# Editing a minibinder against hydroxymethylpyrimidine kinase

Our target is hydroxymethylpyrimidine kinase.

Target sequence: MTTVATVMTISGNDPSGGAGLCADIEAILSQGVQALPIVTCVTVQDTCNVKTINPLDATLVSQQARQVLEDMSVDVIKLGLLGSEEIIEAVSLLLRDYPHIPVVMDPVLAAGGGLAFADTGMLDMMRELLLPQIDVLTPNSHEIRLLVPEADSSLAACAALQEWGCEYVLVTGTHENTTKVINRLFHQQKELHSYEWDRLPNTYHGSGCTLASAIAGLLAQGTDPVQAIEEAQAYTWQSLVGGYRLGMGQWHPNRLFWAEGSDEDEETPEDFEDGDDDE

Starting binder sequence: MDRDERIAEILAQIRRAFRYIGDIEDRARNNPFGGGLSSWQAKQIERILDYIEELIEELERLLR

A model of the two together, with the target as the first chain:
């Protein structure tokens, strides 16, 4: 019997279900992996806007994670929205206590509608305390400029991130003005691969969370990082193709697109008829 | 933390770390496409072994 791999995801709850822990759970499950969700904050948001971000007490965030780590194997930790300087510090200490667990970070710095999730103090703490401990970082083009504001190219920014300790950096190009979405993978201070994806006609809620969590799930299964990054992009793109609209704003990724031909719910009528014959 | 409590905690951490290695090996052994560890899995096991070594070094200091 093969043991089930696990990913601990440390992020916020998005009540729309499009991003955050809901996205993480769905994307990790889609890789055949058990998600272990740790709540950092709750948000007031819908498919259009984030109104507020309400961080939990950092001690409570740490206690959630440590309770699970003391009980079970955790193969990968995925970081999403952290919410406060205090939570960033608590998470950095957690990672130092479990240095053997690979870390995937989605540096969630702003909402799609423009609300900043991180101020200057939080960015400084992320650079100093978290980035040295990250195995795979998945910034978009705006986030990489915020993380390395002195760099004058993506190559220079990624080289700096890798000098600080990030082994793999996947820069996503969704927000660029290019004809296609171009994602670029950096490793060992050079661009290792470039990936092109067709731009879809809608805007999607939670595509970054979907991508980072799929990478984490594939790593937890034992997939090598370059292959995991490639497969996670294909999974993410398919989830967007199958996307659906539940509200007035952005579309949801269909993270369970692979289940749409499933016969799990096609039970035969015999199970129901056994009880009814002799009433 | 009490010295005896930290010793017990380290021993539990070491036991869990060996279980983690076993879990990785089981997944690699049961992979239908290949025999043995991927390069990533080998790296994971090496990181766990380094972690165990650090725990043993702390344990030795506490037992002096």

Every structure and binding change here is a computer prediction, and none has been measured.

## The two helices

Our first mutant has tyrosine in place of Arg27, on the binder's first helix, and asparagine in place of Trp40, on its second. Predicted binding is greatly reduced. In the parent sequence, our best design so far, Arg27 forms a salt bridge with target Asp75 and a hydrogen bond with Thr3. Trp40 lies against target Pro102, Leu219 and the stretch from Gly222 to Pro225. The mutant cannot be placed reliably on the target, and we cannot divide the blame between the edits.

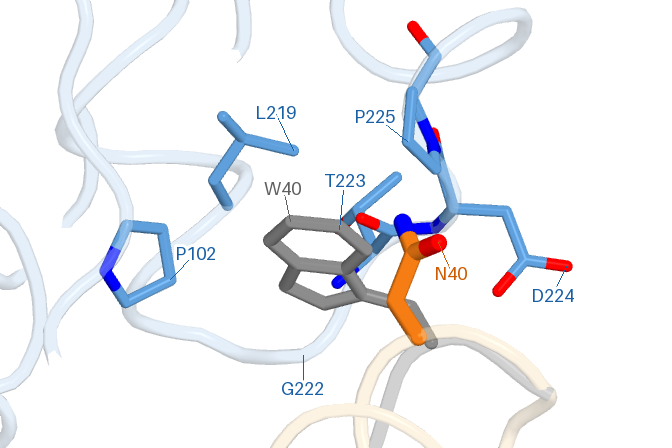
Asparagine (new, orange) in place of Trp40 (old, gray), overlaid on the parent's pose, with target Pro102, Leu219 and Gly222 to Pro225 in blue. These views use one predicted model apiece and draw its polar contacts as dashes; a bond that most other predictions lack is treated as absent in the text.

Next comes tyrosine in place of Arg19, on the first helix, which is disfavored by the calculation. The arginine only grazes target Asp71, and the tyrosine finds no lasting contact. Perhaps a positive charge near that acid helps even without a salt bridge.

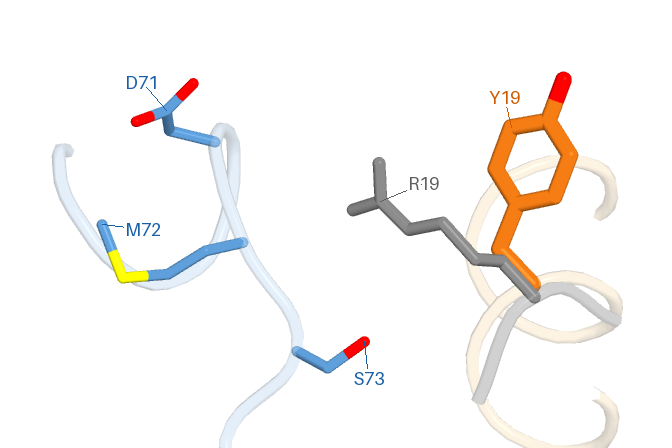
Tyrosine in place of Arg19, with target Asp71, Met72 and Ser73.

Glutamine in place of Arg27, together with histidine in place of Tyr51 on the second helix, is predicted to impair binding severely. Glutamine has no charge to offer target Asp75, and histidine has a smaller ring than the tyrosine that rests on target Pro99 and His100. Either could matter, but the modelled complex is too uncertain to show new contacts.

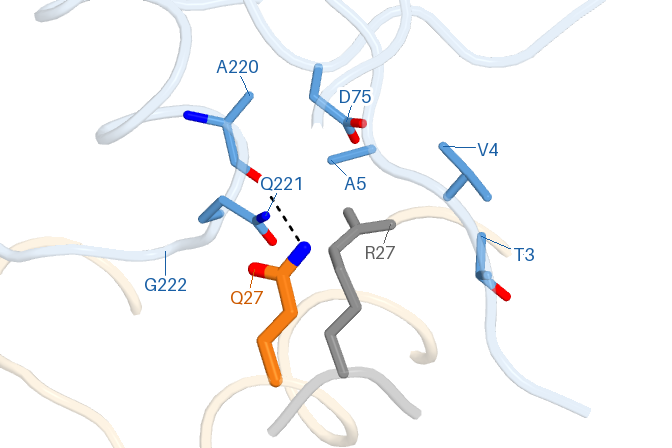
Glutamine in place of Arg27, with target Thr3, Ala5 and Asp75.

Now take glutamate in place of Leu11 and methionine in place of Gln44. Predicted binding is improved, and both edits enter the parent sequence. Position 11, on the first helix, has no persistent target contact before or after. On the second helix, Gln44 only brushes target Asp75, Pro102 and Leu219, whereas methionine settles against Pro102. A flexible, nonpolar side chain meeting a proline ring is a plausible explanation, although neither edit is tested alone.

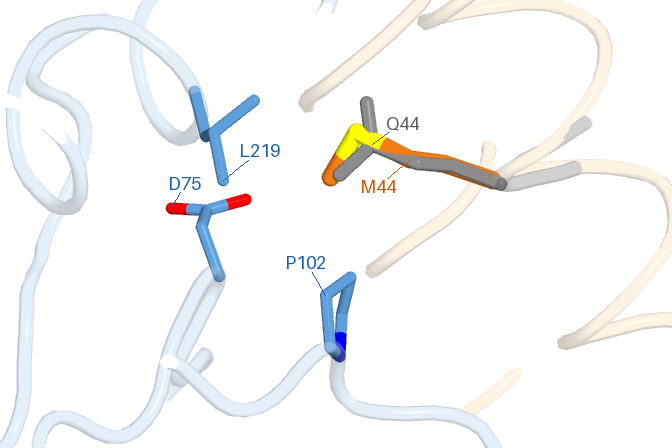
Methionine in place of Gln44, with target Asp75, Pro102 and Leu219.

Phenylalanine in place of Arg27 is strongly disfavored by the calculation. The arginine leans on target Ala5 and pairs with Asp75, and without it the binder has no dependable position. Because this edit stands alone, we can infer that a bulky, uncharged ring is a poor substitute beside that aspartate.

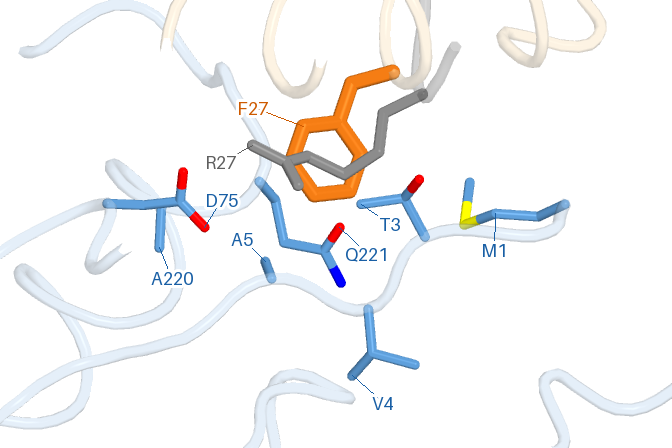
Phenylalanine in place of Arg27, with target Thr3, Ala5 and Asp75.

## Around target Pro99 and His100

With arginine in place of Tyr51, predicted binding is reduced. The arginine still lies against target Pro99 and His100, and even adds a hydrogen bond to the backbone of Asp97. Elsewhere, binder Ser39 loses its hydrogen bond to target Asp224. Tyrosine may simply fit these two rings better, and a new hydrogen bond is no guarantee of a gain.

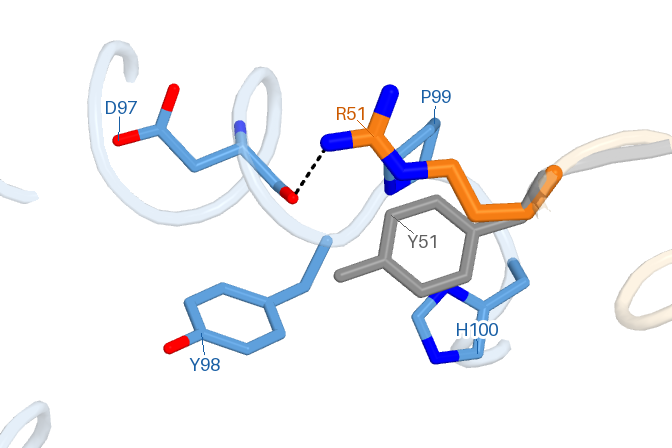
Arginine in place of Tyr51, with target Asp97 to His100.

Proline in place of Arg16 plus leucine in place of Tyr51 is predicted to impair binding greatly. Leucine keeps touching target Pro99 and His100, but proline gives up the arginine's contact with target Glu70. Proline also lacks the backbone hydrogen that helices rely on, so it may distort the first helix. Binder Glu9 no longer sits near the similarly charged Glu70, yet any relief is evidently outweighed.

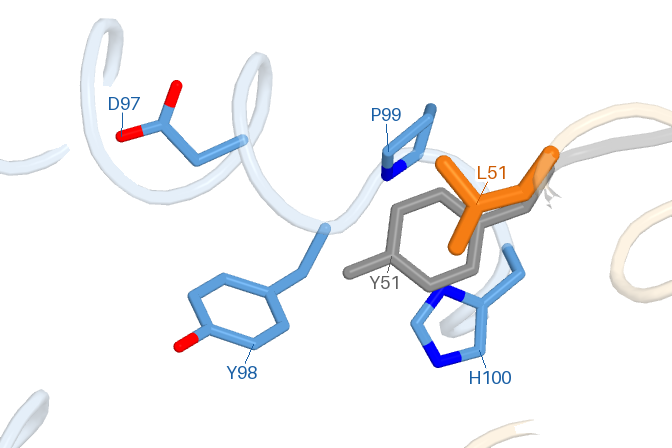
Leucine in place of Tyr51, with target Asp97 to His100.

What about lysine in place of Arg27 and alanine in place of Arg47? The pair is heavily disfavored by the calculation, and no trustworthy arrangement emerges. Arg47, on the second helix, forms a salt bridge with target Asp135, hydrogen-bonds to the Pro99 backbone and lies along His100 and Pro102. Alanine is too short for that work. Lysine keeps the charge that pairs with target Asp75, but we cannot tell whether it would be tolerated alone.

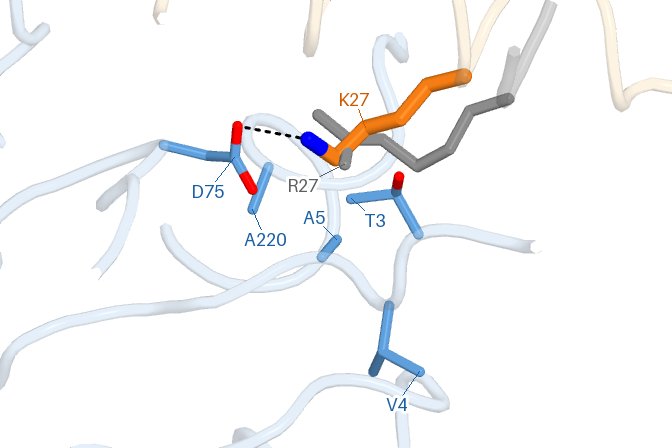
Lysine in place of Arg27, with target Thr3, Ala5 and Asp75.

## Around target Asp75

Here we have arginine in place of Ile24, on the first helix, and glutamine back in place of Met44. Predicted binding is reduced. Ile24 only skims target Asp75, while the arginine forms a salt bridge with it, and glutamine preserves the contact with target Pro102. The contacts therefore don't explain the loss.

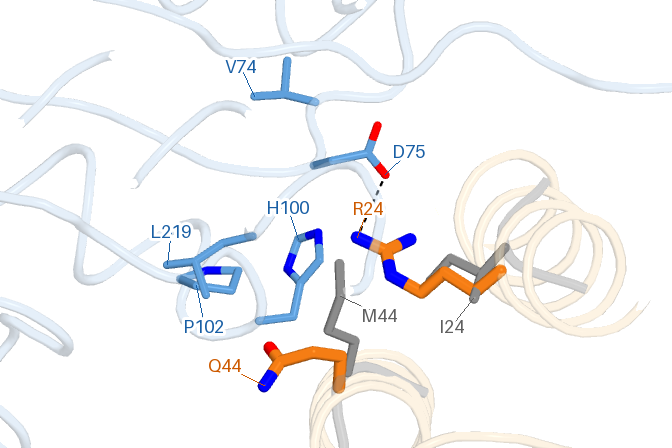
Glutamine in place of Met44 and arginine in place of Ile24, with target Asp75, His100 and Pro102.

Methionine in place of Ile24, by itself, is also predicted to impair binding. Both side chains make only glancing contact with target Asp75, so the interface offers no clear reason. Isoleucine may help support the binder's own shape.

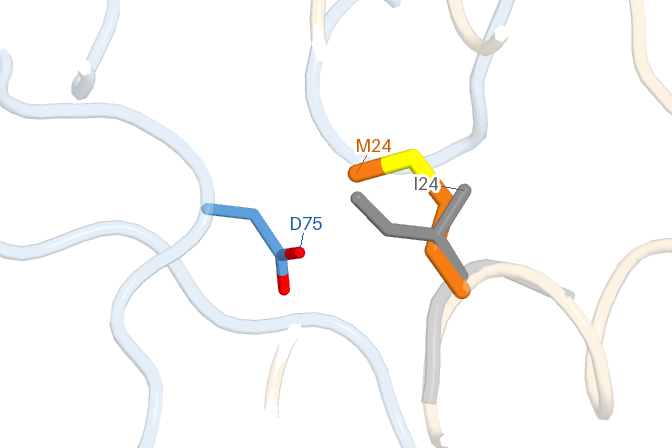
Methionine in place of Ile24, with target Asp75.

One helical turn away, histidine in place of Tyr20 is favored by the calculation and joins the parent sequence. The tyrosine rests against target Ser73 and His100. Histidine keeps Ser73, lets go of His100 and hydrogen-bonds to Asp75. Meanwhile, binder Met44 gains contact with Asp75, and binder Arg47 gains a hydrogen bond to the His100 backbone. The smaller polar ring seems to suit the aspartate and may let its neighbors settle closer.

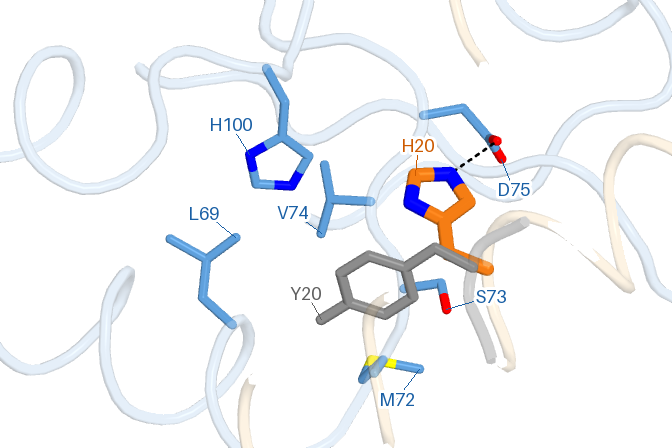
Histidine in place of Tyr20, with target Ser73, Asp75 and His100.

## The target's Gly222 loop, its N-terminus and the periphery

With asparagine in place of Ile24 and tyrosine in place of Trp40, predicted binding is sharply reduced. Position 24 still only grazes target Asp75. Tyrosine covers less than tryptophan, losing target Pro102 and Thr223 along with the hydrogen bonds to Asp224 and the Leu219 backbone. The recently gained contacts of Met44 and Arg47 disappear, and binder Asp23 replaces Arg27 in hydrogen-bonding to target Thr3. The smaller ring is a likely contributor, though asparagine may cost something too.

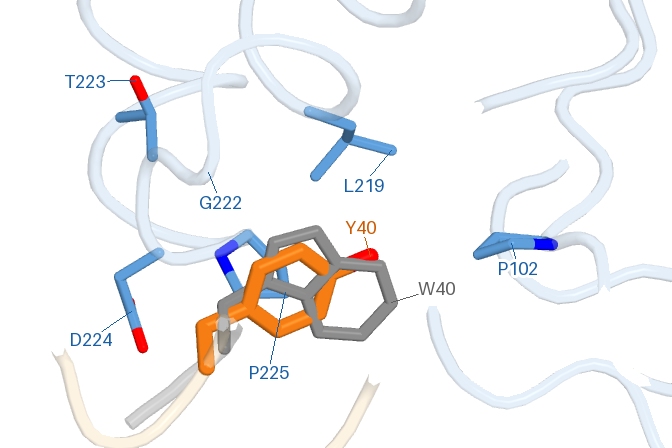
Tyrosine in place of Trp40, with target Pro102, Leu219 and Gly222 to Pro225.

Glutamate in place of Asp26 and proline in place of Ser39 leave predicted binding essentially unchanged. Faint contacts become closer ones, with Glu26 on the first helix meeting target Thr2, and Pro39 meeting target Asp224. Proline is probably tolerated because it sits at the very start of the second helix. Neither edit is kept.

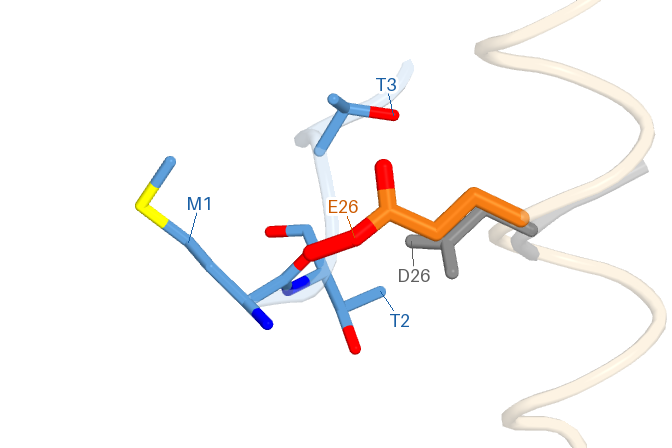
Glutamate in place of Asp26, with target Met1, Thr2 and Thr3.

Tyrosine in place of Phe18, on the first helix, is neither favored nor disfavored by the calculation. Neither ring engages the target consistently. Binder Asp23 picks up a hydrogen bond to target Ser73 without evident benefit, and the parent sequence stands.

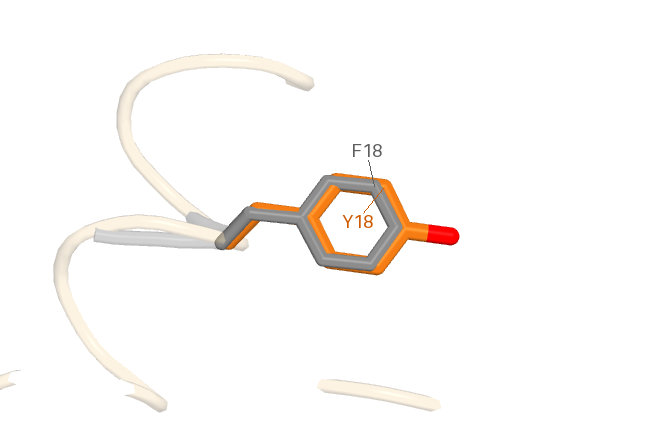
Tyrosine in place of Phe18, with no target residue close enough to draw.

Threonine in place of Trp40 is predicted to impair binding. It touches target Gly222 and hydrogen-bonds to the Thr223 backbone, and the bond from binder Asp23 to target Ser73 appears again. But tryptophan's contacts with Pro102, Leu219, Asp224 and Pro225 are gone. This single edit suggests that the patch needs a broad ring system.

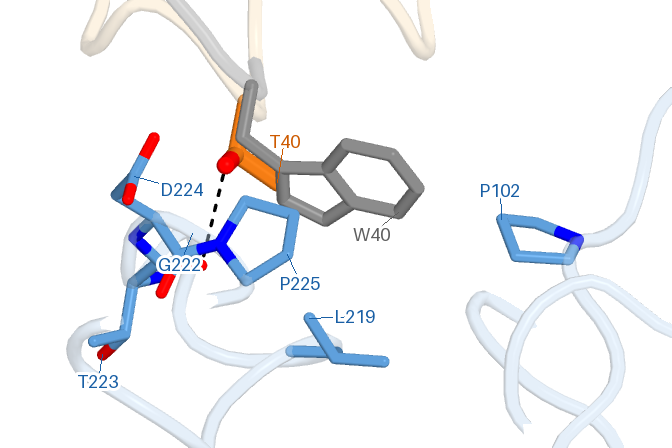
Threonine in place of Trp40, with target Pro102, Leu219 and Gly222 to Pro225.

With leucine in place of Ile10, predicted binding is about the same. This swaps similar nonpolar side chains at a first-helix position with no regular target contact, and Ile10 stays.

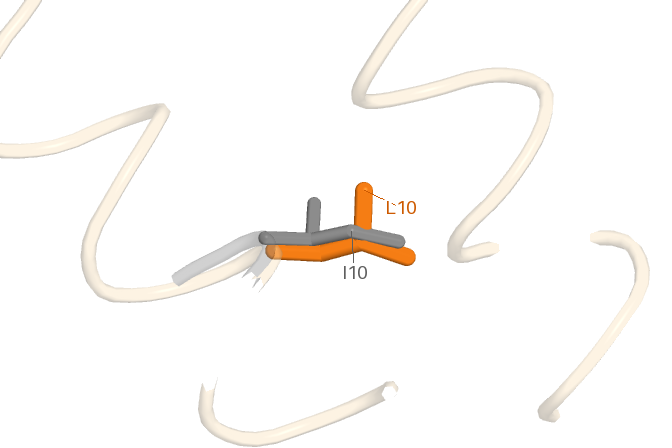
Leucine in place of Ile10, with no target residue close enough to draw.

Glutamate in place of Asp26, now with arginine in place of Leu49 on the second helix, leaves predicted binding practically unchanged. Position 26 only brushes target Thr2 and Thr3 either way, and neither residue at 49 holds a target contact. Binder Asp23 trades its contact with target Thr3 for a hydrogen bond to Ser73, while Arg16 and Arg27 lose their hydrogen bonds to target Glu70 and Thr3, respectively. These edits are not carried forward.

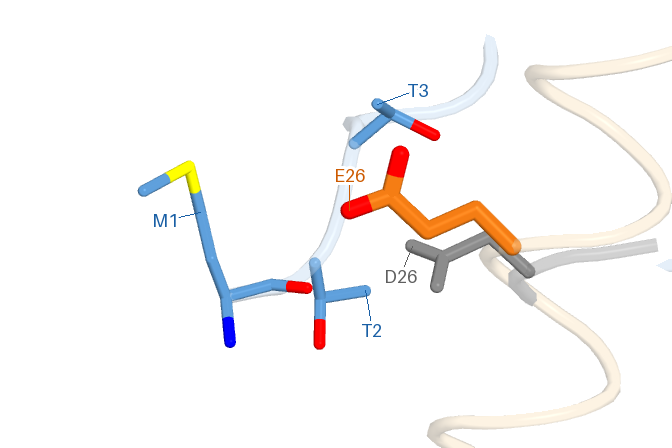
Glutamate in place of Asp26, with target Met1, Thr2 and Thr3.

## The whole interface

The best design has glutamate in place of Leu11, histidine in place of Tyr20 and methionine in place of Gln44. Its predicted binding is greatly improved over the start, and its interface is modelled with confidence.

Final binder sequence: MDRDERIAEIEAQIRRAFRHIGDIEDRARNNPFGGGLSSWQAKMIERILDYIEELIEELERLLR

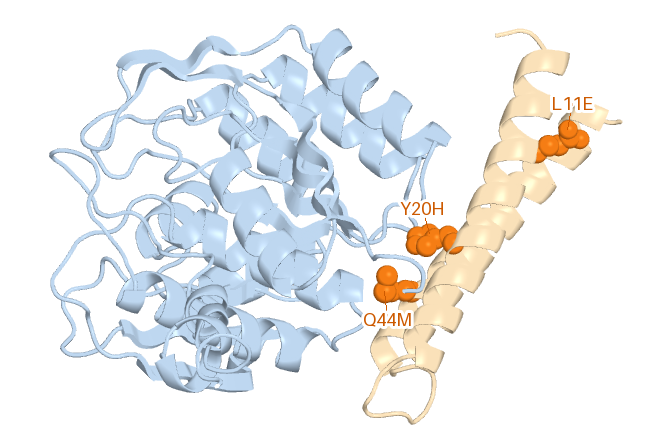
The final complex, with the target pale blue, the binder pale orange and the changed side chains as orange spheres.

So what does this target want from a binder? On the first helix, the predictions favor histidine at 20 and arginine at 27, giving target Asp75 a hydrogen bond and a positive charge. They also prefer keeping Arg19 and Ile24, although both hardly reach the target.

On the second helix, they favor tryptophan at 40, spread across target Pro102, Leu219 and the Gly222 loop, and tyrosine at 51, against Pro99 and His100. Nonpolar methionine at 44 and arginine at 47, paired with target Asp135, belong to the favored design too, though their evidence comes only from paired edits.

The predictions argue against smaller side chains at 40, an aromatic ring at 27 and, less certainly, proline within the first helix. They also warn against trading a well-fitting side chain for one that merely offers a new hydrogen bond or salt bridge.